Client: A tyrosine stands at the start of a helix on my target, the Clp protease adapter ClpS from Planctomycetia, and my minibinder is modelled against it.

Target: MAASDSAVAEPIVRPIAKKPAPKRPPRYNVILWDDPIHTYDYVIEMMQRLFHHSAIEALKIAEEVDMKGRAVCYTTSKEVAELKRDQIQAYGSDPHSSSPNGSMSASIEPTTA

Starting binder: QRRFSREQLARLRFRLEFMEERMEQVLEQLREEFRERQEQGPDPEEFERFREMFSRMMRKDERNIEEVRELIQ

This is the structural model for those sequences.
Amino acid sequence: MAASDSAVAEPIVRPIAKKPAPKRPPRYNVILWDDPIHTYDYVIEMMQRLFHHSAIEALKIAEEVDMKGRAVCYTTSKEVAELKRDQIQAYGSDPHSSSPNGSMSASIEPTTA
Amino acid sequence: QRRFSREQLARLRFRLEFMEERMEQVLEQLREEFRERQEQGPDPEEFERFREMFSRMMRKDERNIEEVRELIQ
């Protein structure tokens, strides 16, 4: 029995709209900005916890932020990117820092492609 | 910025000890991730590059924390 009508749900989801090719919604990059107060350990942990990055990816991002002042740490839909930016900015005070302030800075930007 | 209290200094020392445990955890994750990529060729040299990169990061973190601790004196 074809009980999985939702499995052919393209018609049900209404994006069944006759679009000739699926247009992907605009994607946004989440940008992590360098911050001399926060440790590499903090950046690595945050990348793994908020984005579930592997240790390899987290190390690459931490290095890029240090070397270039910023890194793209995630690419997603606009609404999720806004959430992730806010999560970075609310990740809390850095327990690895001597300063009681605060989170690192983040922003979002549309992808160029 | 104000000088750190004795309690703040104790917390910083505690964080230094946790950094060593964190370093070991990340190294083990790196080893595991490289084992999972064993189909990608010469993993030992690439692993050592990442291990050295990570070690440099952790030494820089330790040095920065020590500098703060000395400023409190």

Consultant: That is target Y40. All structures and binding effects here are computed and would need experimental confirmation. We compare each mutant with the template, the best design so far.

Client: Take L30->S with I65->F. L30 rests on target A55, I56 and L59; I65 has no steady contact. Is this mutant predicted to bind more strongly?

Consultant: No, far more weakly, with no reliable pose. Serine probably leaves that hydrophobic patch uncovered, though I65->F may contribute.

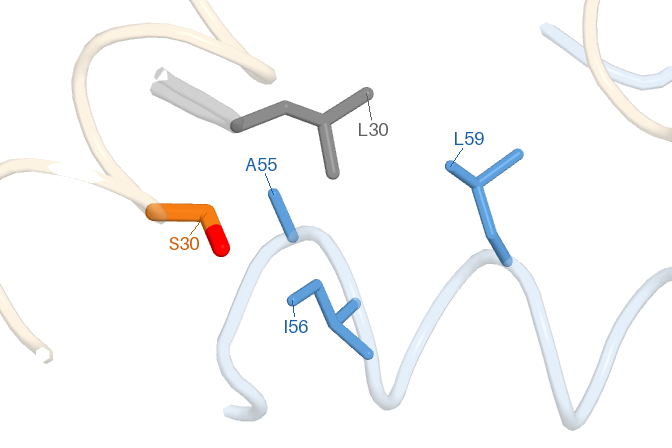
L30->S near target A55, I56 and L59, with the old side chain gray, the new orange and target residues blue. In every panel, a dashed line is a polar contact in that particular model; the text counts only contacts that most of the models share.

Client: Should I prioritize F4->Y with R22->Q? F4 has no steady contact, while R22 forms a salt bridge with target D41.

Consultant: No, predicted binding falls sharply, and the binder's placement becomes uncertain. Losing the positive charge beside D41 is a plausible cause.

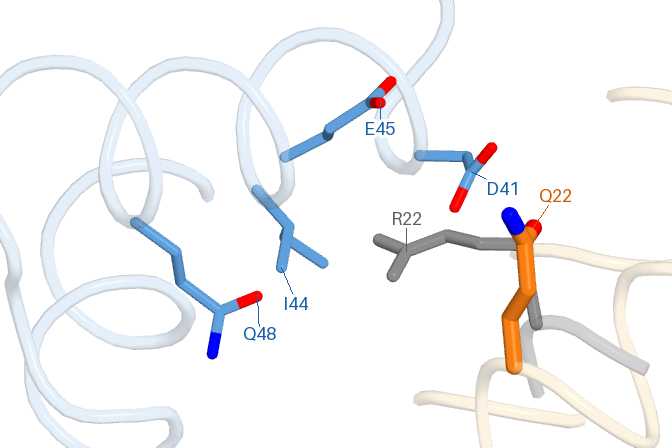
R22->Q overlaid on the template's pose, near target D41, I44, E45 and Q48.

Client: Could R22->H with L30->D tighten the hold? These positions meet target D41 and the A55, I56, L59 patch, respectively.

Consultant: No, the modelled hold is much looser, without a dependable pose. Histidine is shorter and mostly neutral, and aspartate brings charge to an oily surface; either could be responsible.

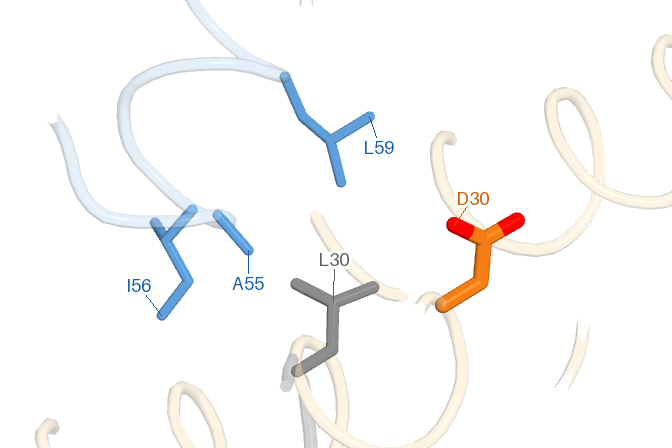
L30->D overlaid on the template's pose, near target A55, I56 and L59.

Client: F50 lies against target I56, L59 and K60. Is F50->N, together with F4->Y, predicted to bind more strongly?

Consultant: No, more weakly. The binder shifts, Y4 reaches target I37, and N50 keeps only I56. A polar side chain probably covers this surface poorly.

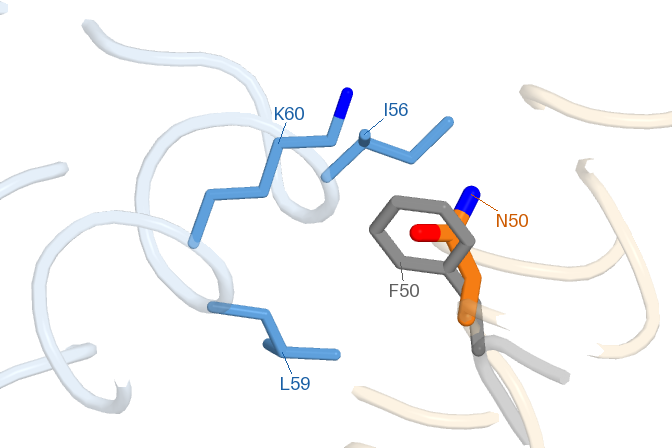
F50->N beside target I56, L59 and K60.

Client: Should I prioritize R22->L, F34->I and M57->S? R22 pairs with target D41, F34 touches I56, and M57 spans Y40, L59, A62 and E63.

Consultant: No, expected binding drops steeply, and no convincing pose emerges. A salt bridge and hydrophobic bulk go together, so I cannot separate their effects.

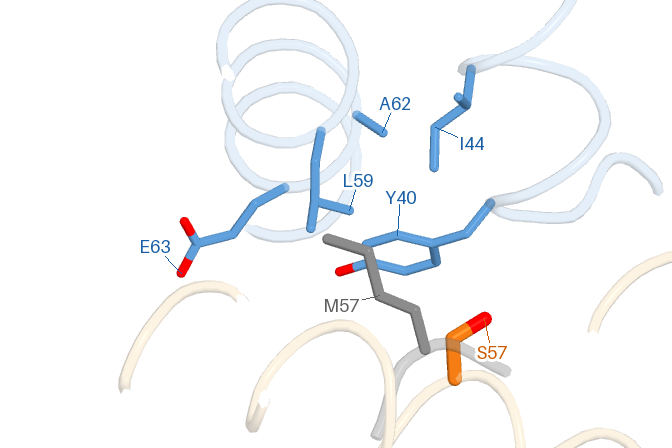
M57->S near target Y40, I44, L59, A62 and E63.

Client: Could R22->E, F50->L and F54->W give a tighter hold? Besides the bridge to target D41, this alters F50 on I56, L59 and K60, and F54 on I44 and L59.

Consultant: No, a far looser one is predicted, with no trustworthy pose. Glutamate may repel D41, and tryptophan may crowd the interface.

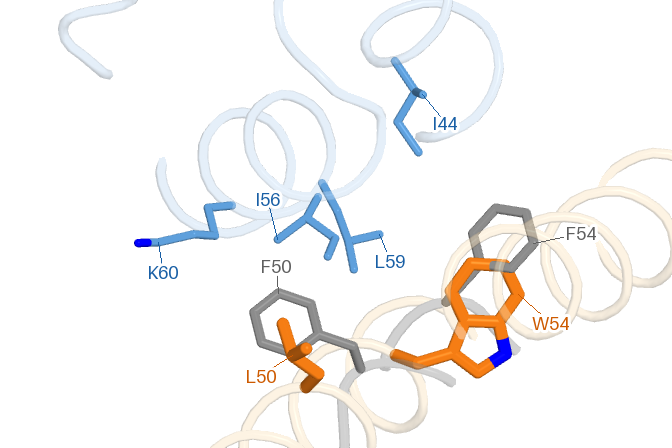
F50->L and F54->W near target I44, I56, L59 and K60.

Client: Next are M23->H, V26->I and N64->K. V26 grazes target A55; the others have no steady contact. Is stronger binding predicted?

Consultant: Yes, and this mutant becomes the template. K64 hydrogen-bonds to the backbone of target P36 and H38 and leans on I37. I26 brushes I44, A55 and L59, while H23 makes no steady contact. Lysine's reach to the loop may explain the gain, but no edit is isolated.

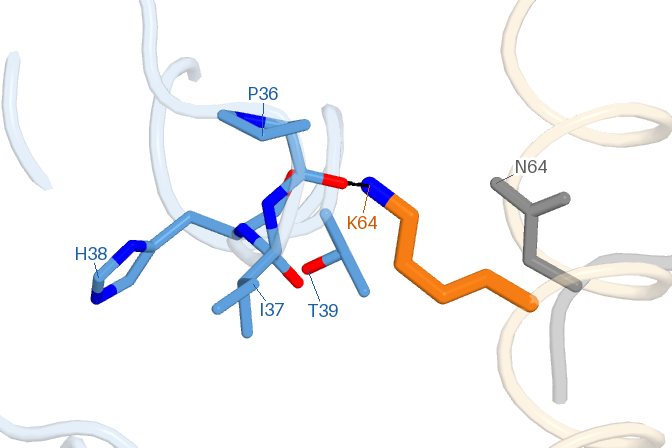
N64->K beside target P36, I37, H38 and T39.

Client: Should I prioritize F50->I with M53->A? F50 covers target I56, L59 and K60, and M53 touches E63.

Consultant: Yes, predicted binding rises greatly, and both edits join the template. I50 keeps I56 and K60; A53 meets L59 and E63. Smaller side chains may let the binder reseat: its F14 now reaches target H96, and its F18 reaches D94 and P95, although its R15 gives up salt bridges to D41 and E45.

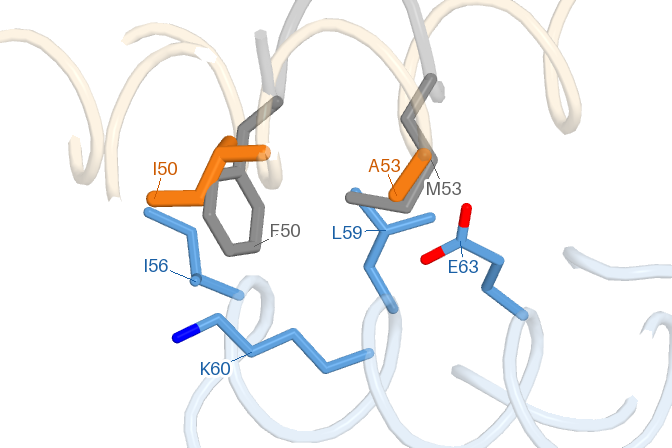
F50->I and M53->A beside target I56, L59, K60 and E63.

Client: Could I26->L, E33->R and E52->A tighten the hold? I26 sits on target D41 and I44, E33 hydrogen-bonds to S54 and the backbone of A55 and I56, and E52 skims E63.

Consultant: No, the computed hold loosens greatly. L26 touches I44 and A55, A52 nothing steadily, and R33 only I56. The binder shifts off the target's D94–H96 loop. Glutamate can cap exposed backbone amides at a helix start and arginine cannot, which may explain the loss.

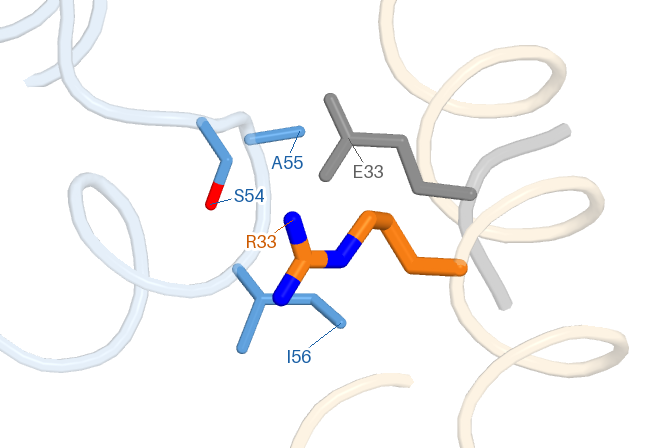
E33->R beside target S54, A55 and I56.

Client: F14 rests on target H96, and E24 has no steady contact. Is F14->A with E24->P predicted to bind more strongly?

Consultant: No, far more weakly. A14 merely grazes target D94, and binder R22 trades its bridges to E45 and D94 for D41. The missing ring may matter, as may proline distorting the first helix.

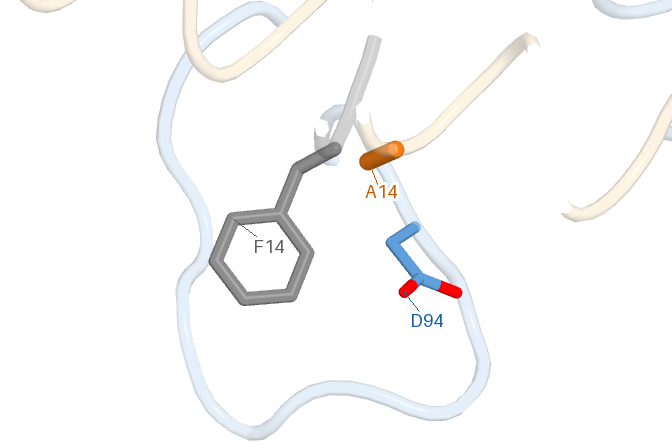
F14->A near target D94, with the old binder overlaid on the new pose.

Client: Should I prioritize R49->K, A53->M and D61->E? R49 pairs with target E63, and A53 touches L59 and E63. D61 lies on T39 and Y40, hydrogen-bonding to the backbone of Y40 and D41.

Consultant: No, predicted binding falls a long way. K49 loses the bridge, M53 adds target K60, and E61 stays on Y40 without the backbone bonds. Aspartate's shorter reach probably suits this helix start, though the other edits could also hurt.

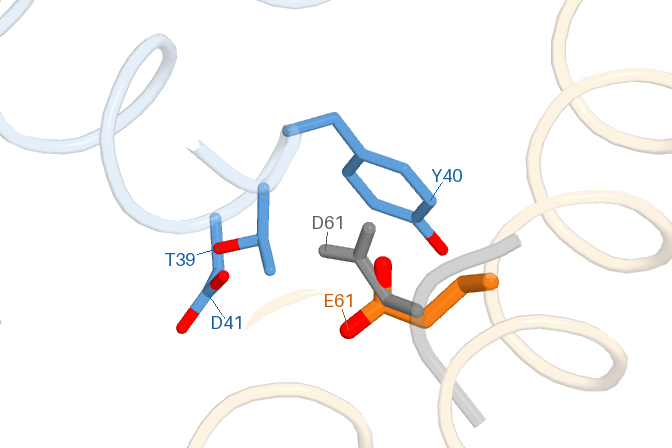
D61->E beside target T39, Y40 and D41.

Client: Could L30->F with M57->Y tighten the hold? L30 covers target A55, I56 and L59; M57 covers Y40, I44 and L59.

Consultant: No, the modelled hold stays similar, so the template stands. Both rings keep those contacts; F30 adds I44, and Y57 hydrogen-bonds to D41. Binder E33 loses its bond to target S54, perhaps offsetting the gains.

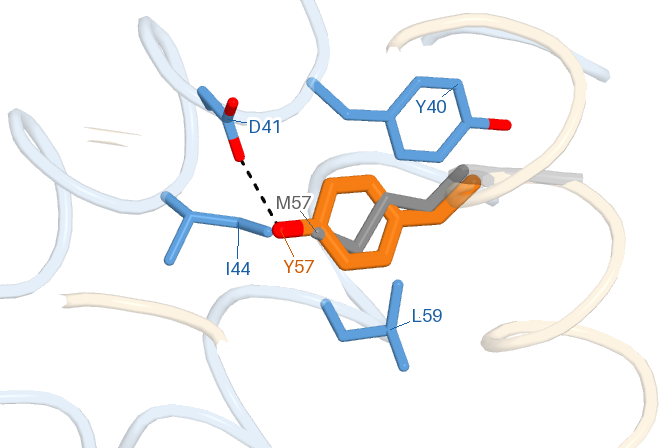
M57->Y beside target Y40, D41, I44 and L59.

Client: R22 now bridges target E45 and D94, while E33 caps A55 and I56. Is R22->L with E33->P predicted to bind more strongly?

Consultant: No, far more weakly, with no credible pose. Neither replacement can supply those polar interactions, and proline may also bend the helix.

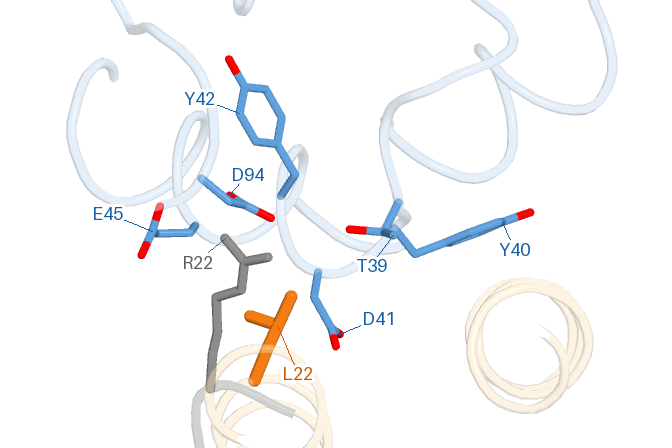
R22->L overlaid on the template's pose, near target D41, Y42, E45 and D94.

Client: Should I prioritize F18->H with M57->I? F18 lies on target D94 and P95, and M57 on Y40, I44 and L59.

Consultant: No, expected binding drops sharply. The binder shifts, H18 has no steady contact, and I57 swaps I44 for E63. A more polar ring may suit P95 less well, or the branched isoleucine may seat differently.

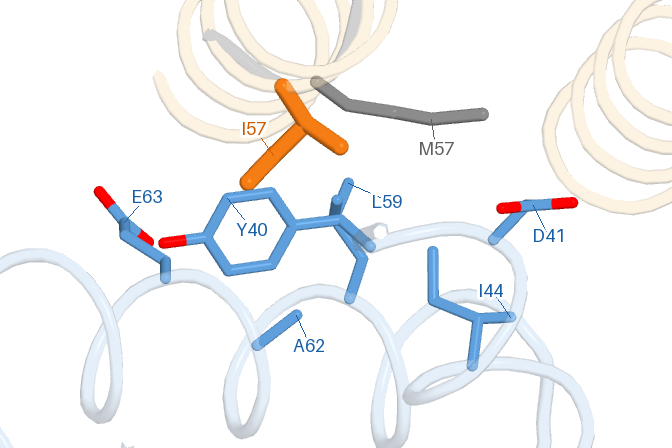
M57->I near target Y40, I44, L59 and E63.

Client: Could R15->S, A53->R and K64->V tighten the hold? R15 touches target S97, A53 meets L59 and E63, and K64 now touches T39 and bonds to the I37 backbone.

Consultant: No, the predicted hold is much looser. R53 gains a bridge to target E63, but S15 and V64 lose their contacts, and the pose moves. The shortened side chains probably cannot reach the loops, while bulk at 53 may hinder close seating.

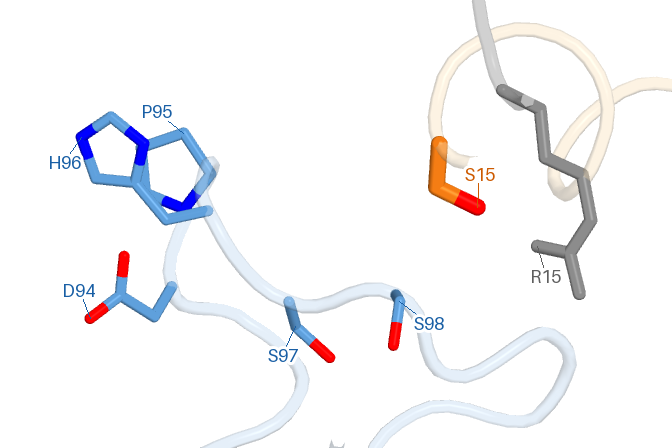
R15->S near target D94, P95, H96, S97 and S98.

Client: Is R15->W with E52->D predicted to bind more strongly? R15 touches target S97, and E52 only skims E63.

Consultant: No, far more weakly. D52 has no steady contact. W15 finds target T39, S98 and P100, but binder F14 and F18 leave the D94–H96 loop, possibly displaced by its bulk.

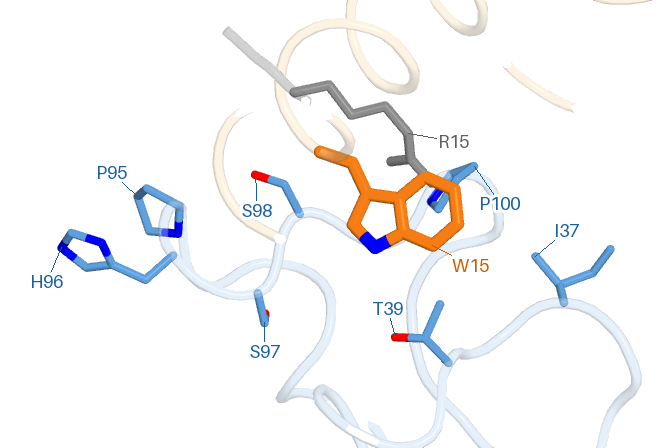
R15->W near target T39, H96, S97, S98 and P100.

Client: Which design is best overall, and what does this target want?

Consultant: The template carrying M23->H, V26->I, N64->K, F50->I and M53->A. It is predicted to bind far more strongly than the start, with a confidently modelled interface.

Final binder: QRRFSREQLARLRFRLEFMEERHEQILEQLREEFRERQEQGPDPEEFERIREAFSRMMRKDERKIEEVRELIQ

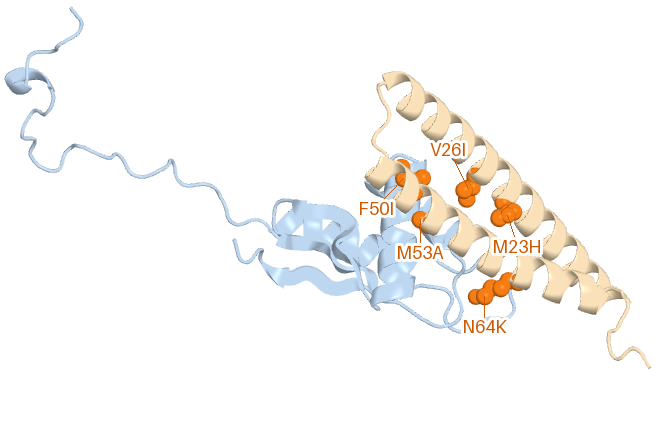
The final complex, with the target pale blue, the binder pale orange and side chains that differ from the start as orange spheres.

Consultant: The predictions favor a hydrophobic centre, with binder I26, L30, I50 and M57 covering target Y40, I44, A55, I56 and L59, and a small residue at binder position 53. Rings at 30 and 57 appear tolerated together, without benefit.

Around that centre, they favor binder E33 and D61 capping the target's helix starts, R22 pairing with target E45 and D94, and K64 reaching the I37 backbone. Binder F14, R15 and F18 lie along the target's D94–S97 loop, and R49 and R56 pair with target E63.

They argue against polar residues at binder positions 30 and 50, bulk at 53, prolines within the first helix, and replacing R22 or the acidic caps. Since every mutant combines edits, these preferences for individual positions remain inferences.